# Nanobody mutations at the Gp62 interface

The target is Gp62, represented by a 72-residue chain that may be one domain of the protein. Its binding site combines hydrophobic helical side chains with polar and charged neighbors and adjoining loops.

Target sequence: MSQFPERLKYLRKENLLTQKEIANLLNIQRVTYSHYETGRSQPSIDTLILLSNIFDCSIDYLVGISDNKKKV

Starting nanobody (VHH): QVQLVESGGGLAKPGGSLRLSCVATGTISSNAIMGWYRQAPGKDRELVAEIISPEDINYADSVKGRFTISRDDAKNAVYLQMSDLKSEDTAVYYCNIKELPERDGYPRLGFYWGQGTRVTVSS

Modelled complex:
Amino acid sequence: MSQFPERLKYLRKENLLTQKEIANLLNIQRVTYSHYETGRSQPSIDTLILLSNIFDCSIDYLVGISDNKKKV
Amino acid sequence: QVQLVESGGGLAKPGGSLRLSCVATGTISSNAIMGWYRQAPGKDRELVAEIISPEDINYADSVKGRFTISRDDAKNAVYLQMSDLKSEDTAVYYCNIKELPERDGYPRLGFYWGQGTRVTVSS
């Protein structure tokens, strides 16, 4: 069980994006994105890397292992 | 770096019309999200209209049927046609663009605001 759904929601809101907006930027359906934020489904590793680059944060931060956003 | 320049604001009477324009410098991707927000004195900035994609255009309830958003990708421009203006539409209007430009080989969130154009609606 990771903190990824909650951390993802936090990053989206911090960047002032709606679920529709970020889903469009990721070229996926809003419902698909919504399931990442609820924990109903998990993104692929490639999607995690994309999200870490979009939000300019470490994978450790994104999945909730670290509170340090800085990439290594 | 993207810079946004709004124009077209000014003074209007109730029931009148104005057309806001926003032109971006540089290249903006075709999948960019383009929109207009507004902020009245003492209030938070709020969404007015946005083009999320060609098939998904969103309007605030307060402007539906009165305002029309459009974009011209060749000119890197987004427009807001405002009709049937009301005193409640008085605000500074801000252009906003959200996109994922690739920088250093990786996509990065680009989130750009204009300086704003004032719209005043008074009798």

None of these binders has been made or assayed; all structures and outcomes are computed. Numbering is sequential along each chain and follows no antibody scheme. Mutations are always in the binder.

At the start, the binder's CDR1 and CDR2 face target Lys20, Glu21, Asn24 and Leu25, while CDR3 reaches from target Leu17 across Ile54 to Asp56. Each design is built on the running best and compared with it, beginning with the starting nanobody.

## p.Ile33Val/p.Pro107Thr

Ile33 in CDR1 rests on target Glu21 and Leu25, and Pro107 in CDR3 on target Leu50. In the prediction, this pair strongly disfavors complex formation. No reliable pose emerges. A shorter side chain and a freer loop may be costly together in this background, but their effects cannot be separated.

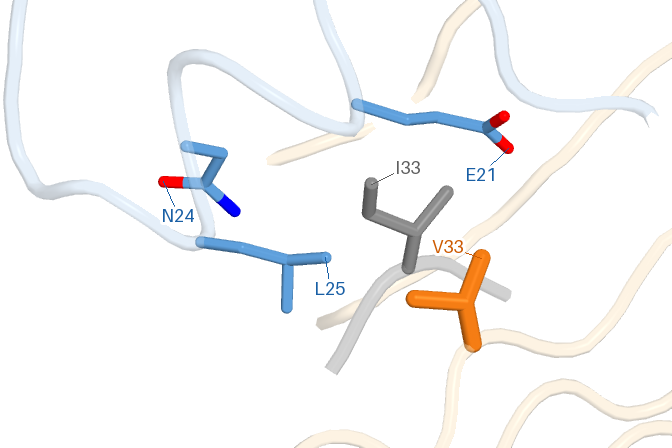
p.Ile33Val beside target Glu21, Asn24 and Leu25, with the old side chain gray, the new one orange and target residues blue. The close-ups each come from a single predicted structure, whose polar contacts are dashed; the text counts only contacts that most of the models share.

## p.Glu50Ile/p.Asp56Glu

In CDR2, Glu50 lies near the like-charged target Glu21, while binder Asp56 forms a salt bridge with target Lys20. With both mutations, predicted binding weakens. The placement becomes uncertain. Removing a repulsion looks attractive, but any benefit may be outweighed by losing Glu50's polarity or lengthening the bridging acid.

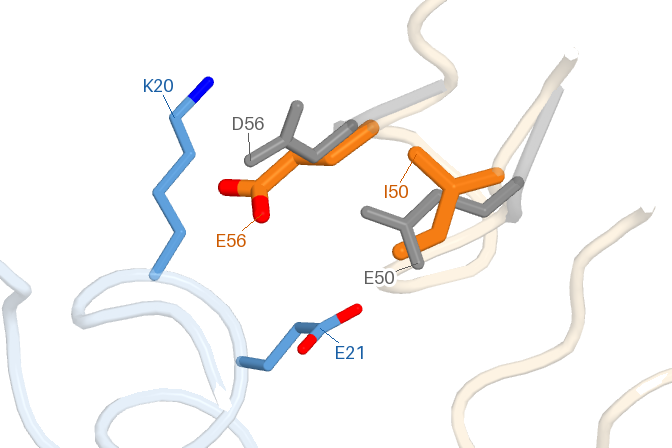
p.Asp56Glu and p.Glu50Ile laid onto the earlier pose, near target Lys20 and Glu21.

## p.Leu100Phe/p.Phe111Trp

Two CDR3 residues change: Leu100, which contacts target Leu25 and Ile54, and Phe111, which lies against target Leu17. This variant is predicted to be a much weaker binder. It has no dependable docking geometry. Both replacements add bulk, so crowding against the hydrophobic surface is a possible cause.

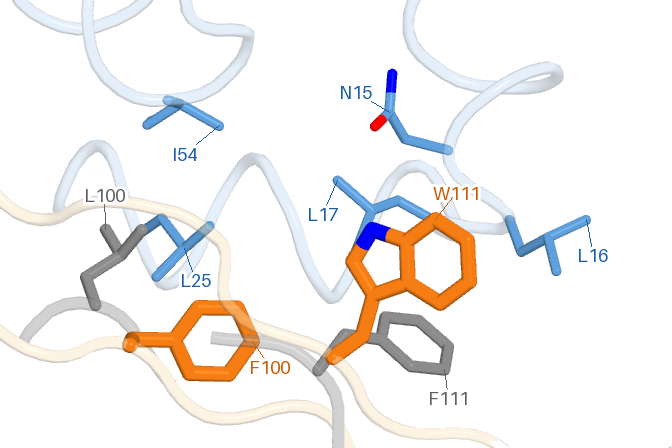
p.Phe111Trp and p.Leu100Phe with target Asn15, Leu16, Leu17, Leu25 and Ile54.

## p.Asp56Ser/p.Glu99Pro/p.Pro107Ala

Binder Asp56 pairs with target Lys20, Glu99 in CDR3 grazes target Leu25, and Pro107 meets target Leu50. The computed verdict is that the trio hurts binding badly. The complex is left unresolved. Serine cannot form the salt bridge, and moving a proline could reshape CDR3; either might contribute.

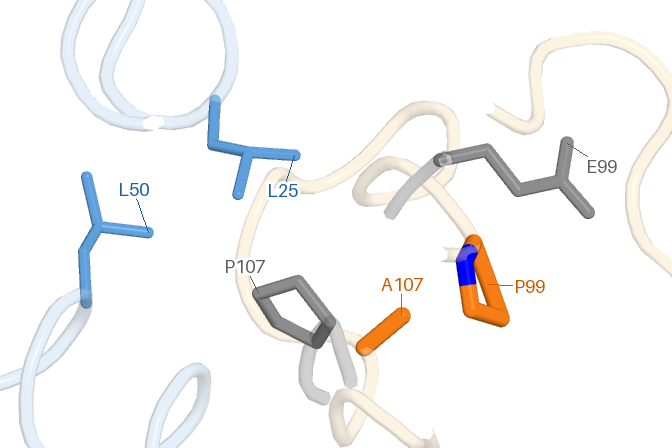
p.Pro107Ala and p.Glu99Pro near target Leu25 and Leu50.

## p.Ile33Leu/p.Glu99Phe/p.Leu109Met

Ile33 contacts target Glu21 and Leu25, Glu99 skims that leucine, and Leu109 in CDR3 spans target Asn15, Leu17 and Ile54. The modelled interface is about as stable as before, so the running best stands.

Leu33 adds target Asn24, while Phe99 remains peripheral. Met109 trades target Asn15 for Leu25, and binder Phe111 picks up Asn15. The hydrophobic replacements seem to redistribute packing without improving it.

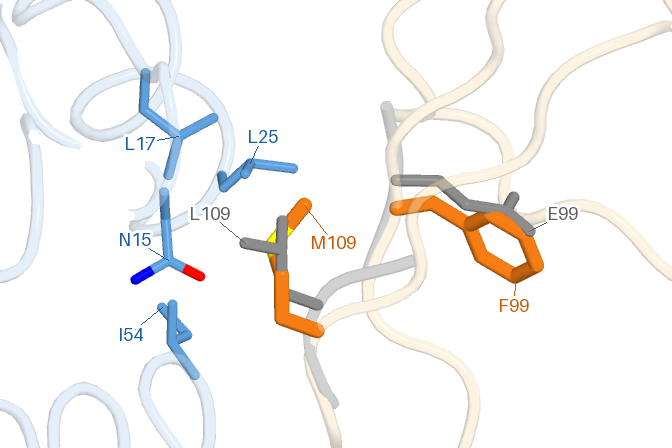
p.Leu109Met and p.Glu99Phe with target Asn15, Leu17, Leu25 and Ile54.

## p.Glu50Phe/p.Pro107Thr

Glu50 sits close to the negative charge of target Glu21, and Pro107 touches target Leu50. The combination is predicted to disfavor complex formation. No convincing pose results. This is another setback involving a hydrophobic residue at binder position 50, though the second mutation clouds the inference.

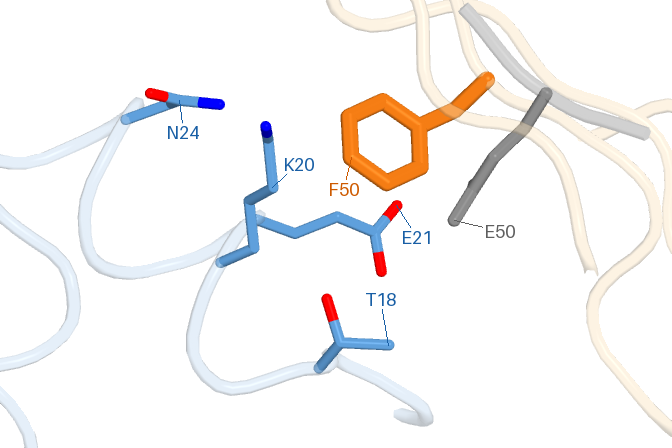
p.Glu50Phe near target Thr18, Lys20, Glu21 and Asn24.

## p.Ile33Val/p.Pro107Thr/p.Phe111Ile

The original residues contact target Glu21 and Leu25 (Ile33), Leu50 (Pro107) and Leu17 (Phe111). With all three replaced, computed binding weakens sharply. The binder again has no trustworthy placement. Ile111 does not rescue the pair from the first design, which says little about its own merits.

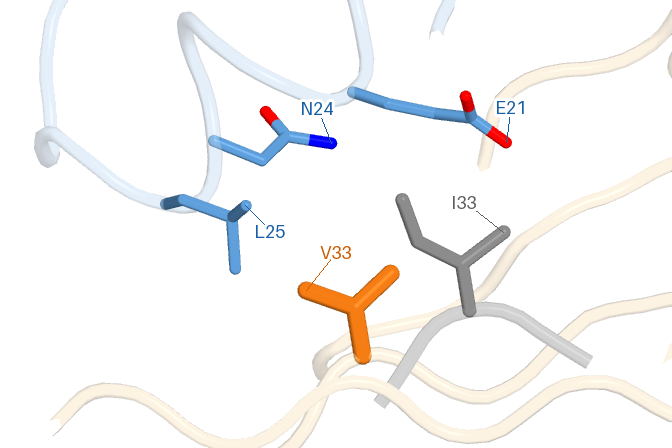
p.Ile33Val with target Glu21, Asn24 and Leu25.

## p.Ile52Ala/p.Asp56Glu

Ile52 in CDR2 lies across target Lys20, Glu21 and Asn24, beside the bridge from binder Asp56 to Lys20. The variant is a far weaker binder in the model. Its pose is uncertain. Alanine probably cannot cover those side chains as isoleucine does, although the longer acid may share the blame.

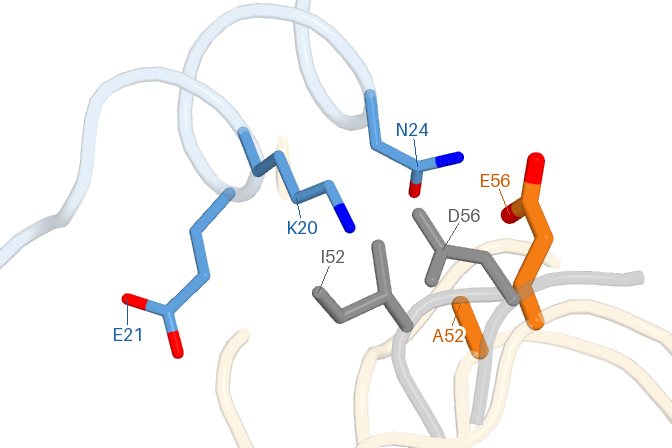
p.Ile52Ala and p.Asp56Glu laid onto the earlier pose, beside target Lys20, Glu21 and Asn24.

## p.Asn31Arg/p.Phe111Ile

Asn31 in CDR1 only brushes target Asn24 and Leu25, while Phe111 rests on target Leu17. The prediction is that this pair helps binding, and it becomes the running best.

Arg31 hydrogen-bonds to the backbone of target Asn24 and lies against target Asn27. Ile111 keeps target Leu17 and adds Asn15. Arginine's reach plausibly suits a carbonyl near the helix end, but either mutation could supply the gain.

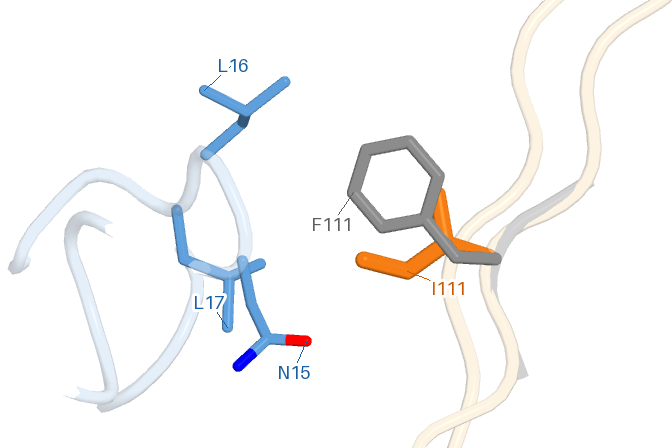
p.Phe111Ile with target Asn15, Leu16 and Leu17.

## p.Arg31Leu/p.Glu99Asn/p.Asp104Gly

Arg31 engages target Asn24 and Asn27, Glu99 grazes target Leu25, and Asp104 in CDR3 has no persistent partner. The predicted interface is much less stable after these mutations.

Leu31 merely skims target Asn24 and Leu25, and neither Asn99 nor Gly104 holds a contact. Binder Leu109 also loses a contact it had with target Phe55. Leucine's inability to donate a side-chain hydrogen bond may matter, as may glycine's flexibility.

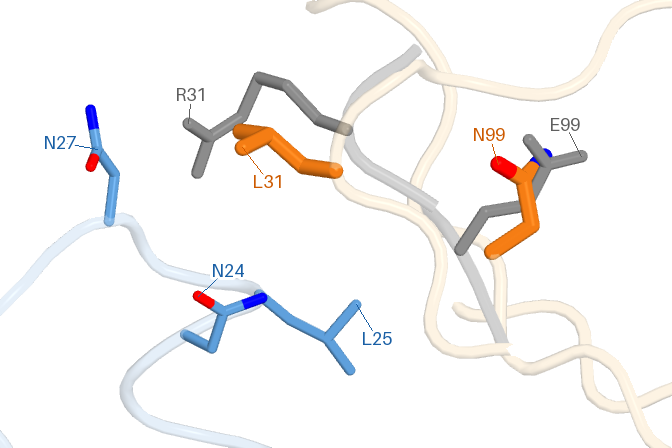
p.Arg31Leu and p.Glu99Asn near target Asn24, Leu25 and Asn27.

## p.Ile33His/p.Arg108Leu

Ile33 sits on target Glu21 and Leu25. Arg108 in CDR3 bridges to target Asp56 and hydrogen-bonds to the backbone of target Asn53, despite the nearby positive charge of target Lys71. The pair is predicted to strongly disfavor complex formation.

No credible pose remains. Leucine can make neither of arginine's polar interactions, and histidine may fit poorly where an aliphatic residue sat.

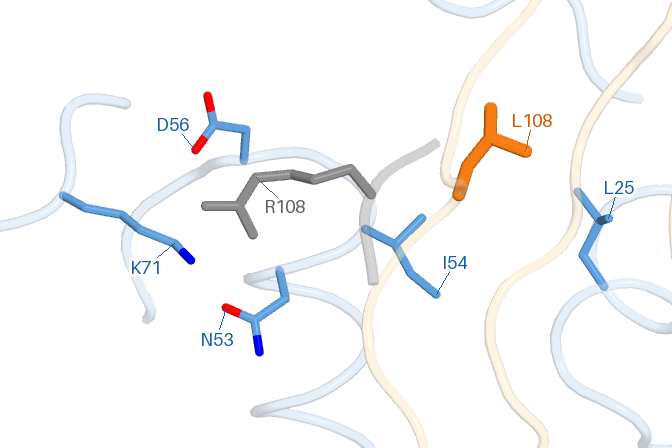
p.Arg108Leu laid onto the earlier pose, with target Leu25, Asn53, Ile54, Asp56 and Lys71.

## p.Tyr106Ile/p.Pro107Thr

These CDR3 neighbors rest on target Asn53 and Leu50, respectively. When both change, binding is expected to strengthen, and the design takes over as the running best.

Both contacts survive, and Thr107 adds a backbone-to-backbone hydrogen bond with target Ile54. Replacing proline frees a backbone NH and may let the loop settle differently. Since Thr107 also appears in three weaker designs, its value probably depends on its surroundings.

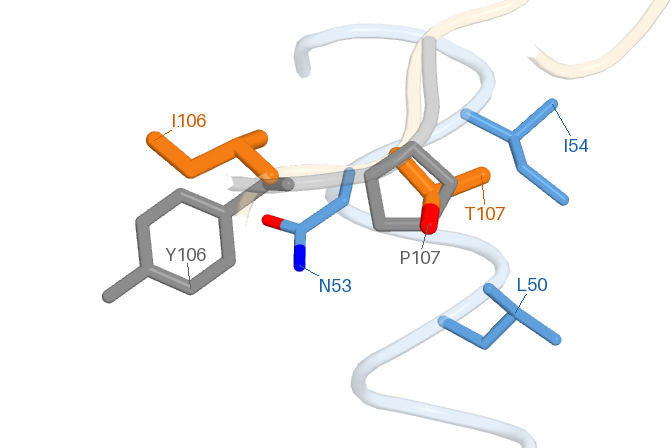
p.Pro107Thr and p.Tyr106Ile with target Leu50, Asn53 and Ile54.

## p.Arg31Tyr/p.Glu50Phe/p.Glu99Asp

Arg31 bonds to the backbone of target Asn24, Glu50 now touches the like-charged target Glu21, and Glu99 brushes target Leu25. This variant is modelled as a much weaker binder.

Tyr31 makes only glancing contact, and binder Ile52 loses a hydrogen bond from its backbone to target Asn24. Phe50 still touches target Glu21, and Asp99 stays marginal. The lost bonds around Asn24 may outweigh any relief of charge repulsion.

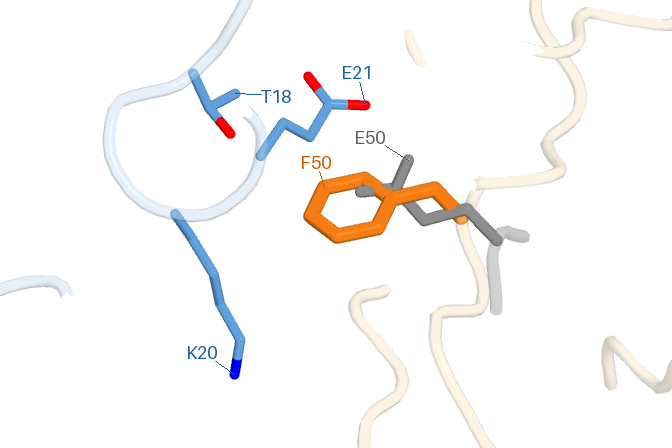
p.Glu50Phe beside target Thr18, Lys20 and Glu21.

## p.Ile33Gly/p.Arg108Lys

Ile33 covers target Glu21 and Leu25, while Arg108 pairs with target Asp56 near Lys71. By prediction, these mutations hurt binding severely. The model cannot place the binder reliably. Glycine removes a packing side chain entirely, and lysine keeps the charge without arginine's broad bonding group. Either loss could be responsible.

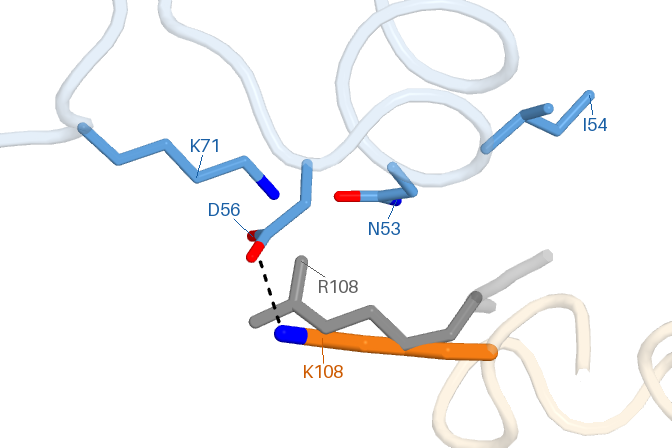
p.Arg108Lys with target Asn53, Ile54, Asp56 and Lys71.

## p.Arg31Asp/p.Ser53Asn

Arg31 donates a hydrogen bond to the backbone of target Asn24, a residue that Ser53 in CDR2 scarcely reaches. The computed interface becomes far less stable. No well-defined pose is found. Aspartate is short and ordinarily cannot donate to a carbonyl, making it the likelier culprit.

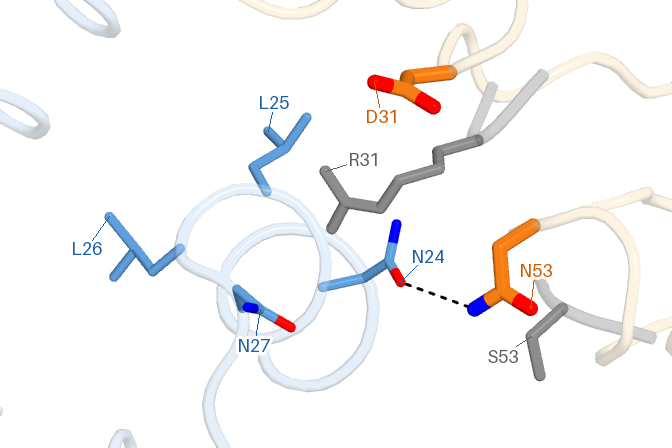
p.Arg31Asp and p.Ser53Asn near target Asn24, Leu25, Leu26 and Asn27.

## p.Ser53Asn/p.Ile111Leu

Ser53 grazes target Asn24, and Ile111 contacts target Asn15 and Leu17. The pair is predicted to leave complex formation essentially unaffected, and the running best is retained.

Binder Asn53 hydrogen-bonds to target Asn24, while Leu111 keeps only target Asn15. A gain and a loss may cancel. Asparagine is evidently tolerated here, which further implicates Asp31 in the previous design.

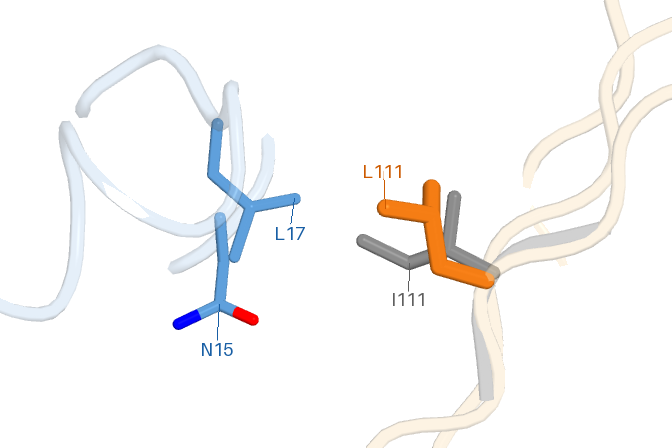
p.Ile111Leu with target Asn15 and Leu17.

## p.Glu99Val/p.Leu100Ile

Glu99 skims target Leu25, whereas Leu100 sits against both Leu25 and Ile54. After these mutations, predicted binding weakens greatly.

Both positions keep their partners, but binder Ile106 loses target Asn53. Adjacent beta-branched residues might distort CDR3; the contacts alone do not explain so large a drop.

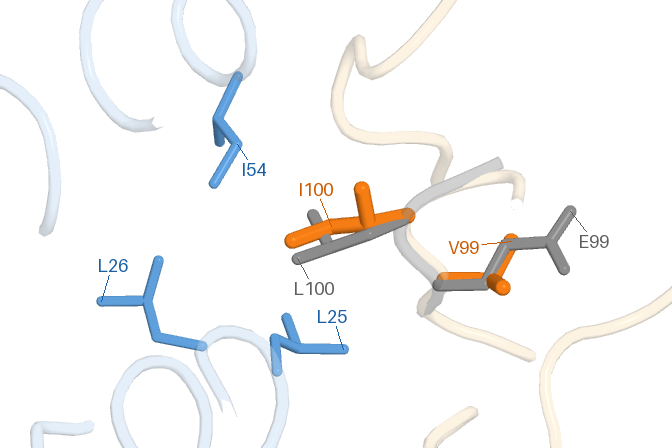
p.Leu100Ile and p.Glu99Val near target Leu25, Leu26 and Ile54.

## p.Ile33Val/p.Ser53Asn/p.Glu99Asp

Ile33 meets target Glu21 and Leu25, while Ser53 and Glu99 lightly touch target Asn24 and Leu25, respectively. The variant is predicted to be a stronger binder and becomes the running best.

Val33 keeps both partners, Asp99 remains peripheral, and binder Asn53 hydrogen-bonds to target Asn24. Arg31 gains a bond from its own backbone to target Asn24 and another to target Asn27. This richer network may explain the gain. All three mutations also occur in weaker designs, so none earns sole credit.

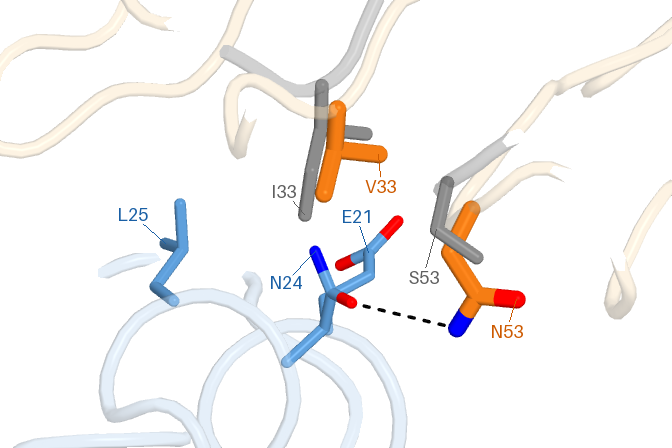
p.Ile33Val and p.Ser53Asn with target Glu21, Asn24 and Leu25.

## p.Ile52Ser/p.Thr107Trp

Ile52 covers target Lys20, Glu21 and Asn24, bonding to the last through its backbone, and Thr107 rests on target Leu50. The computed result is a large loss of binding, so neither mutation is kept.

Ser52 touches and hydrogen-bonds only target Asn24, while Trp107 retains target Leu50. Arg31 gives up its bonds to target Asn24 and Asn27 for one to the backbone of target Leu25, and binder Asp56 gains a bond to Asn24. Reduced packing at position 52 may unsettle this region, though tryptophan's bulk could contribute.

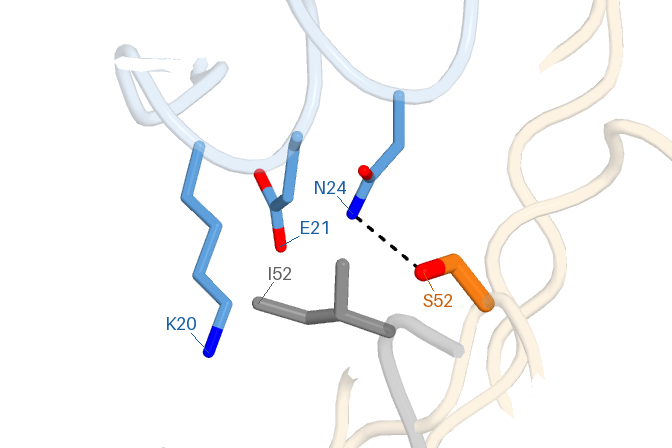
p.Ile52Ser beside target Lys20, Glu21 and Asn24.

## The best design and what Gp62 wants

The best design overall carries p.Asn31Arg/p.Ile33Val/p.Ser53Asn/p.Glu99Asp/p.Tyr106Ile/p.Pro107Thr/p.Phe111Ile. It is predicted to bind far better than the start, with a confidently modelled interface.

Final sequence: QVQLVESGGGLAKPGGSLRLSCVATGTISSRAVMGWYRQAPGKDRELVAEIINPEDINYADSVKGRFTISRDDAKNAVYLQMSDLKSEDTAVYYCNIKDLPERDGITRLGIYWGQGTRVTVSS

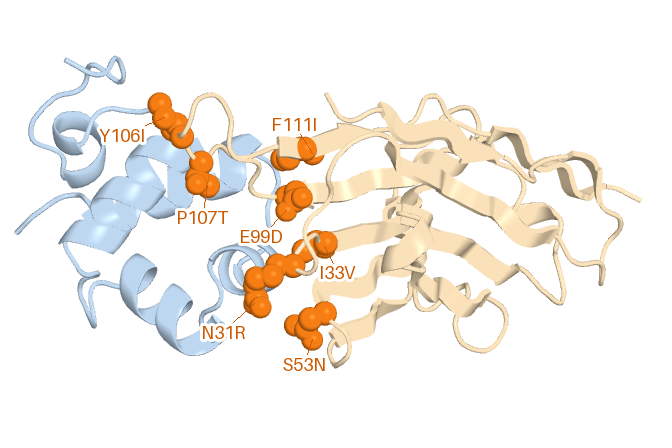
The whole final complex, with the target pale blue, the binder pale orange and side chains that differ from the start as orange spheres.

The predictions favor moderately sized hydrophobic side chains over target Leu17, Leu25 and Ile54. Binder Leu100 and Leu109 supply much of this packing, and Leu109 ends up with a backbone hydrogen bond to Ile54. Position 33 accommodates valine, isoleucine or leucine, depending on context. At the margins, binder Ile106, Thr107 and Ile111 meet target Asn53, Leu50 and Asn15, respectively.

Around target Asn24 and Asn27, the predictions favor hydrogen bonds from a long donor, binder Arg31, and an amide, binder Asn53, with Ile52 packing alongside. Three salt bridges persist: binder Asp56 to target Lys20, binder Lys98 to target Glu21, and binder Arg108 to target Asp56. Lys98 is never varied, and binder position 99 contributes little direct contact.

The predictions argue against shrinking binder Ile52, replacing Arg31, Leu100, Asp56 or Arg108, and putting glycine or histidine at position 33. Hydrophobic replacements for binder Glu50 also appear only in weaker designs, despite its like-charged neighbor. Because every design changes several residues, these preferences are inferences from combinations, and a mutation that accompanies a loss in one background can belong to a gain in another.